The target is a TerB family tellurite resistance protein from Parabacteroides. Its binding site is mostly helical, mixing hydrophobic and charged side chains, with a short loop alongside.

Target sequence: MLKRDFILVQIEELTKVVLQIIMNRNTNAARHTPELIQTVYSSLKLDRPTLMTVQPEELIRQLDSDDNGGIPRLEIAVKTLIEESYLYPDEEQAMLQKAKTLLEYIQTHDNTFSLERVNMLDELERRIL

The starting design is an 89-residue minibinder: MSEIEKELRKIAEKEVEKILKQLKEHGKKYEDVPDDSTDIGIIMYGNYGLAGVILRKNYVKFTFFDENGEYIEDIIVYRKEVLKILKKQ

Folding the sequences together gives this model.
Amino acid sequence: MLKRDFILVQIEELTKVVLQIIMNRNTNAARHTPELIQTVYSSLKLDRPTLMTVQPEELIRQLDSDDNGGIPRLEIAVKTLIEESYLYPDEEQAMLQKAKTLLEYIQTHDNTFSLERVNMLDELERRIL
Amino acid sequence: MSEIEKELRKIAEKEVEKILKQLKEHGKKYEDVPDDSTDIGIIMYGNYGLAGVILRKNYVKFTFFDENGEYIEDIIVYRKEVLKILKKQ
């Protein structure tokens, strides 16, 4: 069995869901966004409270599934958290700060360069007060 | 090819040029991109359109959505064309 092929397929499918979440925000079609967010978290066997409270190292371990997919899965979860922050203004800054903490951890512990991670960190710098 | 596909391909190729500049700015080359890369970005085009972008060793794939959030088309810029764009820089 090709474990790496499973990760690539999962990441591509979840990225399509994330793209739909972003498009819904840009087009004011937000009524289905909570359901799409839950689809991503459920697919990762995650929930927002866990994402907000668990340390980055443990999140990566939980998401790894013995296929070395912990980091890419966490990055999808972080993208989802950033989009979810638009729905909850009272929680937005805490959610963005956790997203930044998670991405900074990944940046220092992943030897692979990621252009999207750099772009997400730049976005977070603009949105965090 | 349709007029819409021609327009989207121009957008995709211009975005590939930007991606190649960003890689260079971070000391990276397109040749360093792994064949199983999970590096996926998002771009905006026009006034309100979005595209998902997958950067991989043998291609850069764009999934375009229109201003209403409806799927339009995938545009794939294969490695051979990516390298042609790189040479023009």
């Amino acid at each position: 069995m090709l474990k790496r092929d499973f990760i690539l397929v999962q990441i591509e499918e979840l990225t399509k869901v994330v793209l739909q979440i972003i498009m819904n925000r840009n087009t004011n079609a937000a009524r289905h966004t909570p359901e799409l967010i839950q689809t991503v978290y459920s697919s990762l066997k995650l929930d927002r409270p866990t994402l907000m409270t668990v340390q980055p190292e443990e999140l990566i371990r939980q998401l790894d599934s013995d296929d070395n997919g912990g980091i890419p899965r966490l990055e999808i979860a972080v993208k989802t958290l950033i989009e979810e922050s638009y729905l909850y203004p009272d929680e937005e800054q805490a959610m963005l700060q956790k997203a930044k903490t998670l991405l900074e951890y990944i940046q220092t512990h992943d030897n692979t360069f990621s252009l999207e991670r750099v772009n997400m960190l730049d976005e977070l710098e603009r949105r965090i007060l | 090819m349709s007029e819409i596909e021609k327009e989207l391909r121009k957008i995709a190729e211009k975005e590939v040029e930007k991606i190649l500049k960003q890689l260079k700015e971070h000391g990276k080359k397109y040749e360093d991109v792994p064949d199983d890369s999970t590096d996926i970005g998002i771009i905006m085009y026009g006034n309100y359109g979005l595209a998902g972008v997958i950067l991989r060793k043998n291609y850069v794939k764009f999934t375009f959505f229109d201003e209403n959030g409806e799927y339009i088309e995938d545009i794939i810029v294969y490695r051979k064309e990516v390298l042609k764009i790189l040479k023009k820089q």

The binder's strands lie against the target's helical stretch from I11 to M23, while its first helix meets target F113, L115 and N119. All structures here are computed rather than measured, as is every verdict on whether a change strengthens, weakens or maintains binding. Each trial makes replacements in the current lead, the best binder so far.

Trial 1 combines I42->K and D66->L. Binder I42 rests against target L19 and I22, while D66 grazes M23. Predicted binding is about the same, so the starting design stays. The binder shifts, and K42 lies against target I22 and M23, perhaps using its hydrocarbon stem in place of isoleucine.

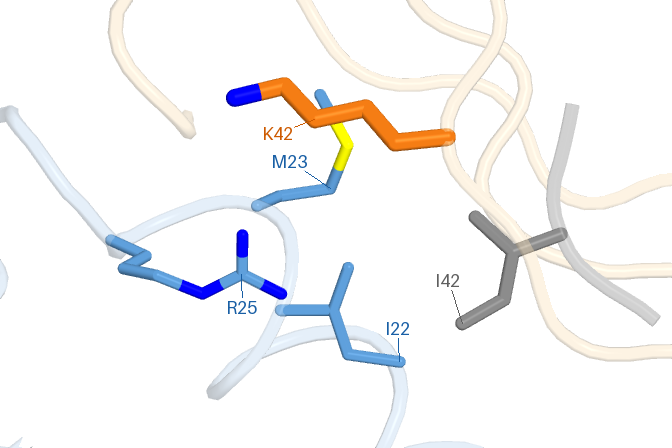
I42->K near target I22, M23 and R25, with the old binder overlaid on the new pose; old side chains are gray, new ones orange and target residues blue. In every panel, a dashed line is a polar contact in that particular model; the discussion ignores those that don't recur across predictions.

Trial 2 makes D39->E, I40->V and G69->A. Loop residue D39 hydrogen-bonds to target S114 and the L115 backbone, I40 contacts target I11, T15 and K79, and G69 skims Q20 and M23. The prediction is roughly level, and nothing is kept. E39 bonds to the target backbone at L115 and E116, V40 meets T15 and E116, and A69 engages Q20 and M23, plausibly an even exchange.

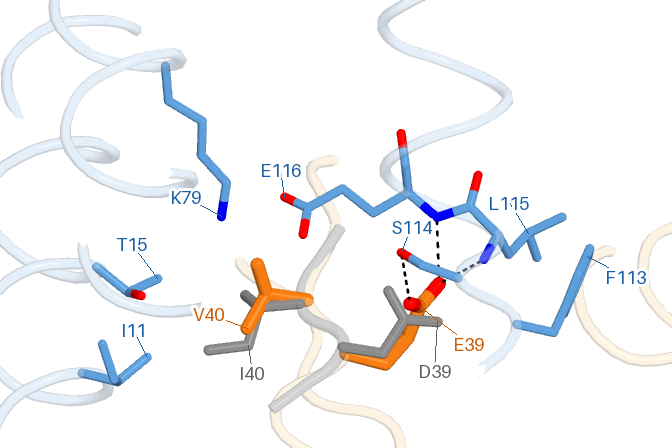
D39->E and I40->V among target I11, T15, K79 and F113 through E116.

Trial 3 tests L50->Y alone, on the second strand, where leucine touches target I22 and M23. It is predicted to impair binding. The variant cannot be placed reliably, but a bulky ring may be too much for this spot.

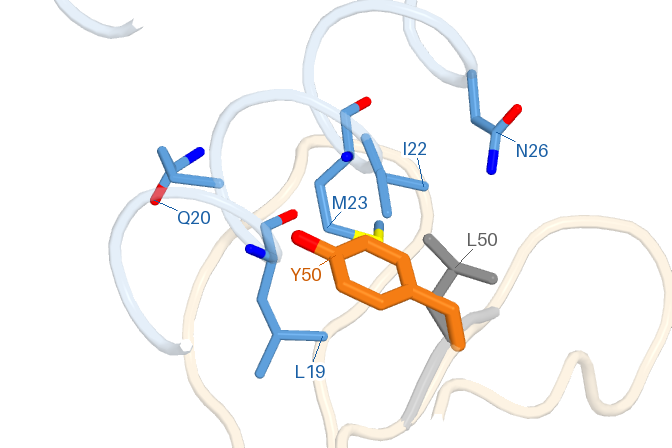
L50->Y, overlaid on the earlier pose, near target I22, M23 and N26.

Trial 4 pairs R56->W with F65->A. Binder R56 forms a salt bridge with target E12, and F65, on the third strand, covers target L19. The pair comes out behind in the prediction, with no dependable arrangement. Losing either the charge pairing or the ring could be responsible.

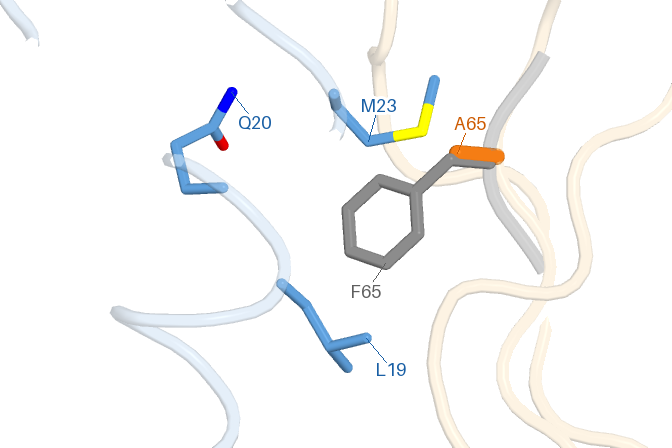
F65->A on the earlier pose, beside target L19, Q20 and M23.

Trial 5 brings Q22->W, I40->H and L50->H. Binder Q22 touches target L115 and hydrogen-bonds to N119, I40 sits against I11 and T15, and L50 against I22 and M23. This variant falls far behind in the prediction, and its placement is uncertain. Polar histidines may suit these hydrophobic contacts poorly, though the tryptophan could also contribute.

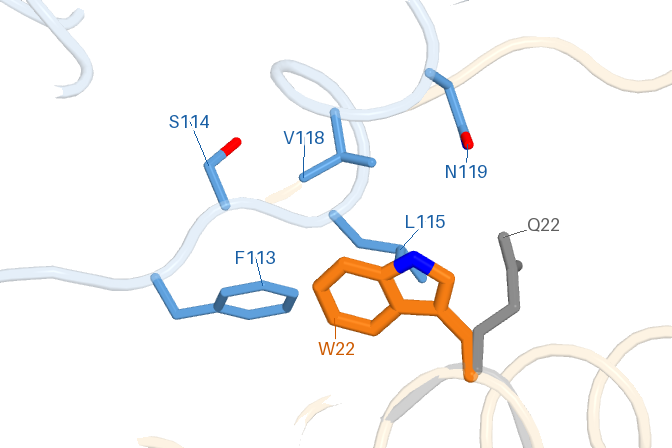
Q22->W on the earlier pose, near target F113, L115 and N119.

Trial 6 tries Q22->M, I42->M and I54->V. Binder Q22 meets target L115 and N119, I42 meets L19 and I22, and I54 leans on E12. Together they are predicted to impair binding. No trustworthy structure emerges; losing glutamine's hydrogen bond or the fit of either isoleucine might explain the result.

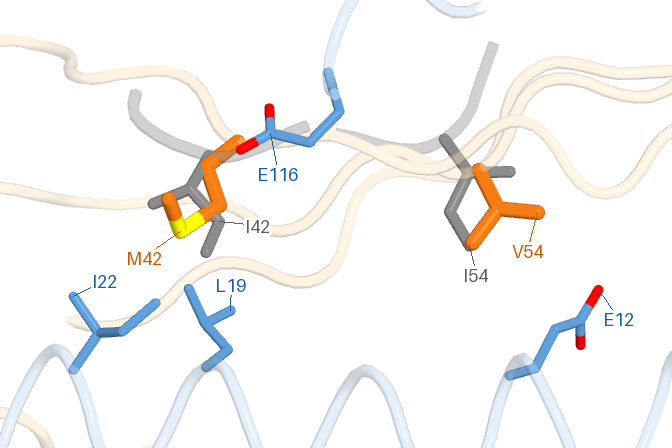
I42->M and I54->V with target E12, L19, I22 and E116.

In trial 7, F65->T replaces the ring over target L19, and G69->L replaces a loop glycine lightly touching target Q20 and M23. The result comes out far behind in the prediction. Its contacts are unresolved, but threonine offers less hydrophobic surface, and leucine may strain the loop.

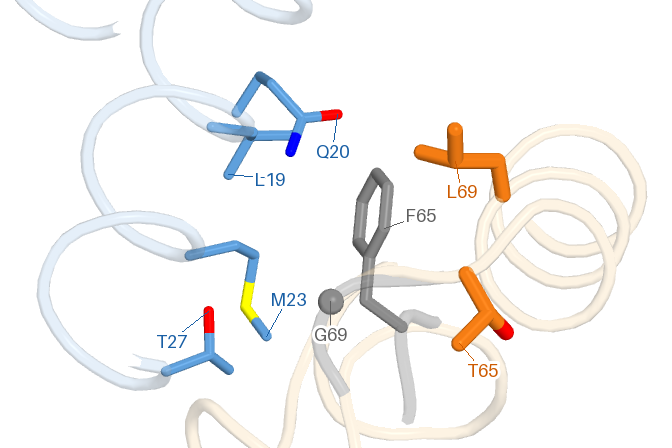
F65->T and G69->L on the earlier pose, by target L19, Q20, M23 and T27.

Trial 8 revisits those positions with F65->M and G69->E, adding T38->V where a binder loop meets target L8 and P72. The set is predicted to impair binding and yields no clear docking arrangement. Removing the ring at 65 again accompanies a loss, although no trial so far isolates it.

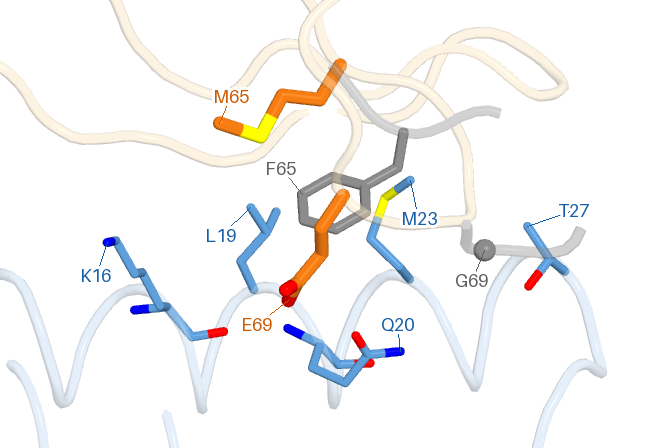
F65->M and G69->E near target K16, L19, Q20 and M23.

Trial 9 joins L50->Y and R56->V, changing the leucine against target I22 and M23 and the arginine paired with E12. It comes out behind in the prediction, without a reliable geometry. Tyrosine was already unfavorable alone, so valine's share is unclear.

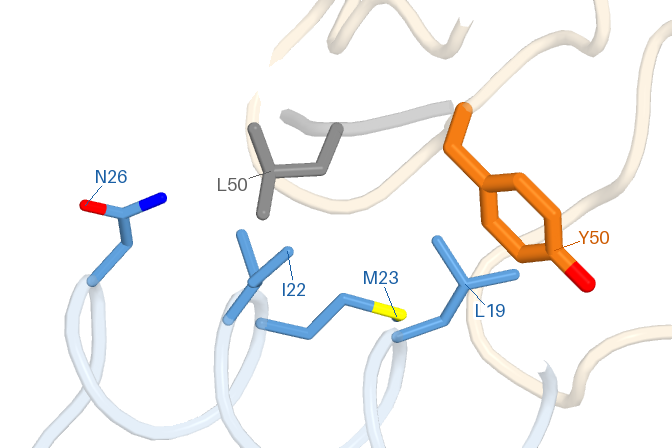
L50->Y beside target L19, I22, M23 and N26.

Trial 10 makes only R56->A, at the salt bridge to target E12. This is predicted to impair binding. The bound arrangement is uncertain, but alanine cannot pair with glutamate, and a lost charge interaction would also fit the tryptophan and valine variants.

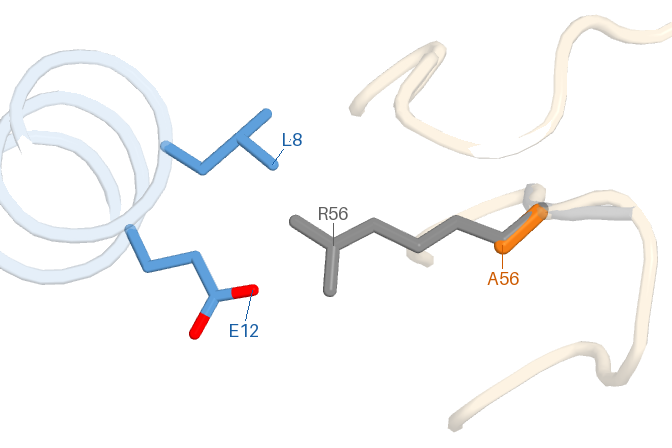
R56->A on the earlier pose, with target L8 and E12.

Trial 11 combines L50->G, T63->S and F65->Y. Binder L50 contacts target I22 and M23, F65 contacts L19, and T63 has no consistent partner. The trio comes out ahead in the prediction and becomes the current lead. Y65 spans target L19 and M23, which G50 only brushes, and S63 still lacks a partner. Binder I42 gains target T15 and V18, and M44 reaches I22, although T38 loses P72 and D39 its hydrogen bond to S114. Less bulk at 50 may let the strands settle closer, but the credit cannot be divided.

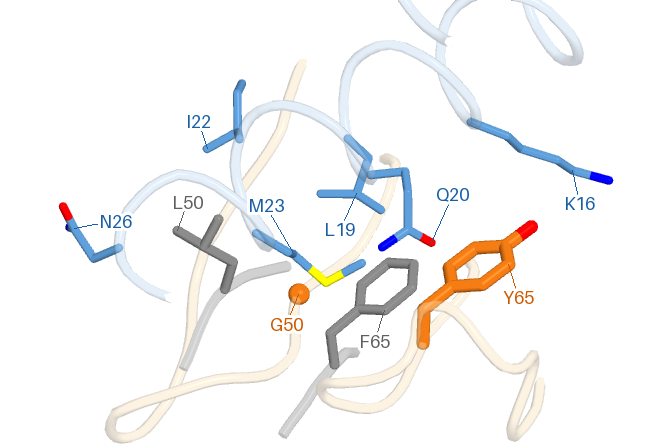
F65->Y and L50->G facing target K16, L19, I22 and M23.

Trial 12 makes L23->Y in the first helix, against target F113, and T38->L in the loop touching target L8. The pair is predicted to improve binding, and both carry forward. Y23 contacts target F113 and L115, L38 reaches across R4, I7, L8 and P72, and binder D39 regains its bond to S114. Both larger side chains probably cover surface that was left open.

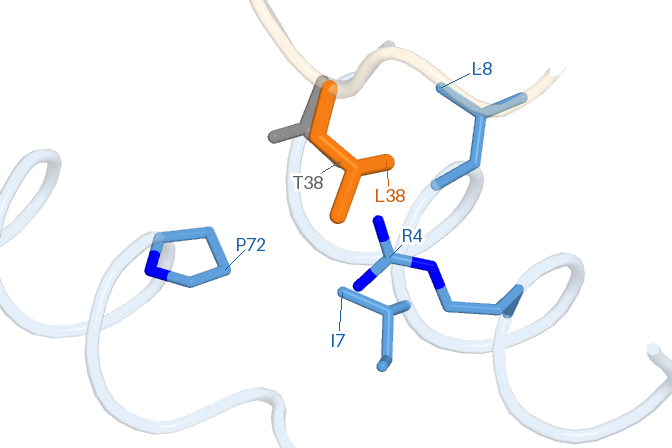
T38->L among target R4, I7, L8 and P72.

Trial 13 tests Y23->Q and I54->V. In the current lead, Y23 lies on target F113 and L115, and I54 on L8. These replacements are predicted to impair binding greatly. Q23 retains only F113, V54 touches E12 instead, and binder Q22 and H26 lose their contacts with target L115 and F113, respectively. Looser helix packing is a plausible cause, though valine may share the blame.

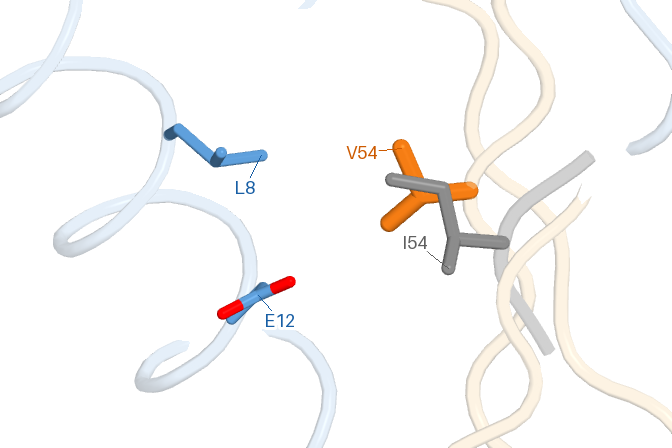
I54->V next to target L8 and E12.

Trial 14 introduces G41->A, E67->L and G69->D. All start with only glancing target contacts: G41 with T15 and E116, E67 with M23, and G69 with Q20 and M23. The variant comes out behind in the prediction. D69 settles against target Q20, A41 and L67 remain marginal, and binder Y23, D39 and I42 lose some contacts. The local changes do not clearly explain why.

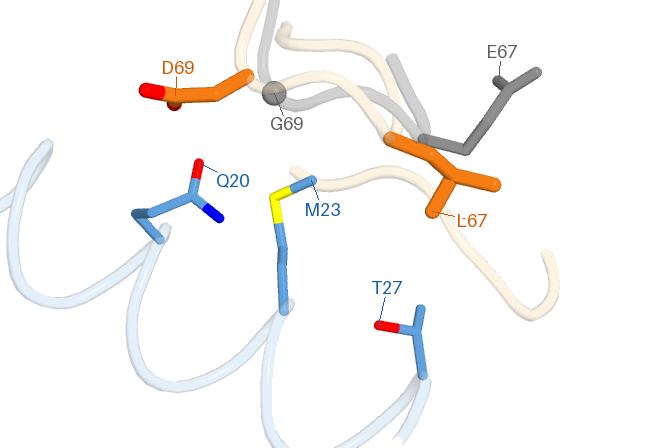
G69->D and E67->L near target Q20, M23 and T27.

Trial 15 makes G52->I on the second strand, where glycine scarcely reaches target L19. It comes out far ahead in the prediction and joins the current lead. I52 presses against target T15 and K16, while binder Y48 picks up T27 and M44 leaves M23. This replacement earns the credit alone, probably by filling a gap between strand and helix.

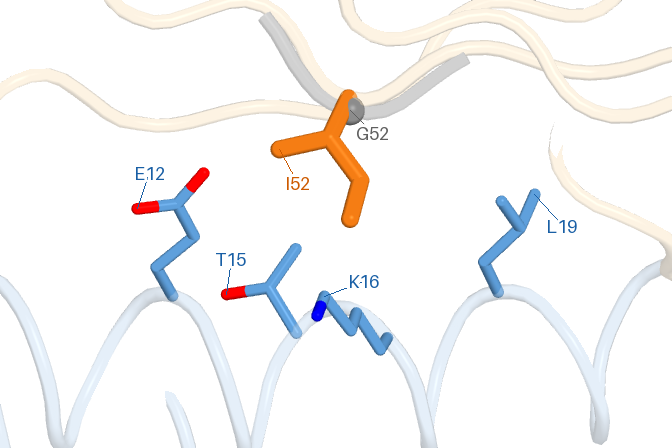
G52->I opposite target E12, T15, K16 and L19.

Trial 16 changes its neighbor with A51->S, where alanine faintly touches target L19. Predicted binding is essentially unchanged, and alanine stays. S51 makes no lasting target contact, perhaps because adjacent side chains on a strand point in opposite directions.

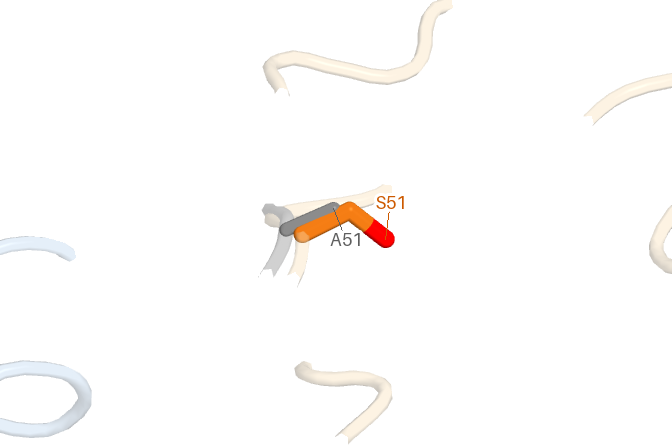
A51->S, with no target residue close enough to draw.

Trial 17 makes the loop replacements D36->E and D39->K. Binder D36 forms a salt bridge with target R4, while D39 hydrogen-bonds to S114 and the backbone of L115 and E116. The pair is predicted to impair binding and is dropped. E36 hardly reaches R4. K39 forms salt bridges with target E75 and D110, but sits near the positive R117 and gives up the hydrogen bonds. The new charge pairs apparently do not repay what the short aspartates provided.

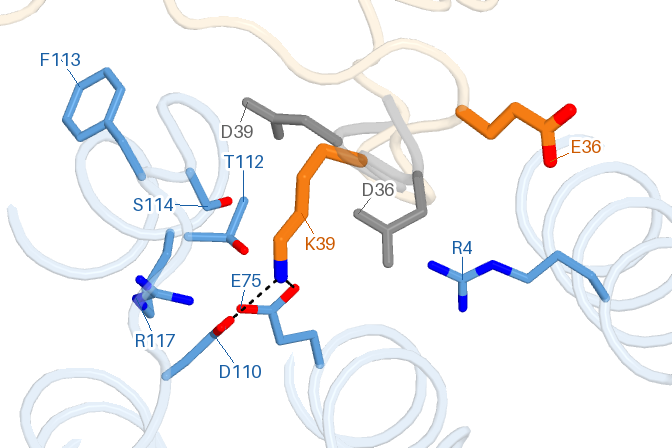
D39->K and D36->E with target R4, E75, D110, S114 and R117.

The best design overall is the one from trial 15, far ahead of the start in the prediction. It carries L23->Y, T38->L, L50->G, G52->I, T63->S and F65->Y.

Final sequence: MSEIEKELRKIAEKEVEKILKQYKEHGKKYEDVPDDSLDIGIIMYGNYGGAIVILRKNYVKFSFYDENGEYIEDIIVYRKEVLKILKKQ

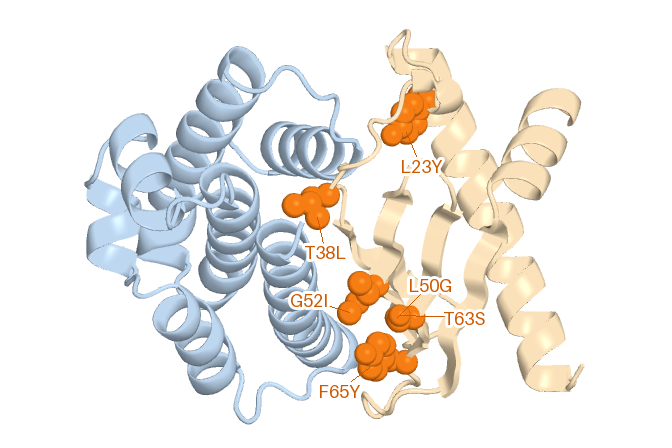
The final complex, with the target pale blue, the binder pale orange and side chains that differ from the start as orange spheres.

Against this target, the predictions favor a closely fitted hydrophobic face along the helix from L8 to I22. Binder I40, I42, M44, I52, I54 and Y65 supply it, with the clearest evidence for isoleucine at 52. They also favor an aromatic ring at 65 alongside glycine at 50, tyrosine at 23 over target F113 and L115, and leucine at 38 near target L8 and P72, although these preferences rest on combined replacements.

Polar contacts frame that face in the model. Binder D36 pairs with target R4, Q22 hydrogen-bonds to N119, and an acidic side chain at 39 holds the target backbone at L115 and E116. Target E12 appears to want a positive partner, provided by binder R56 at the start and K61 in the final complex. The predictions argue against tyrosine at 50 and against removing arginine at 56. More tentatively, they discourage losing the rings at 23 and 65, putting histidines at 40 and 50, or lengthening 36 while reversing the charge at 39.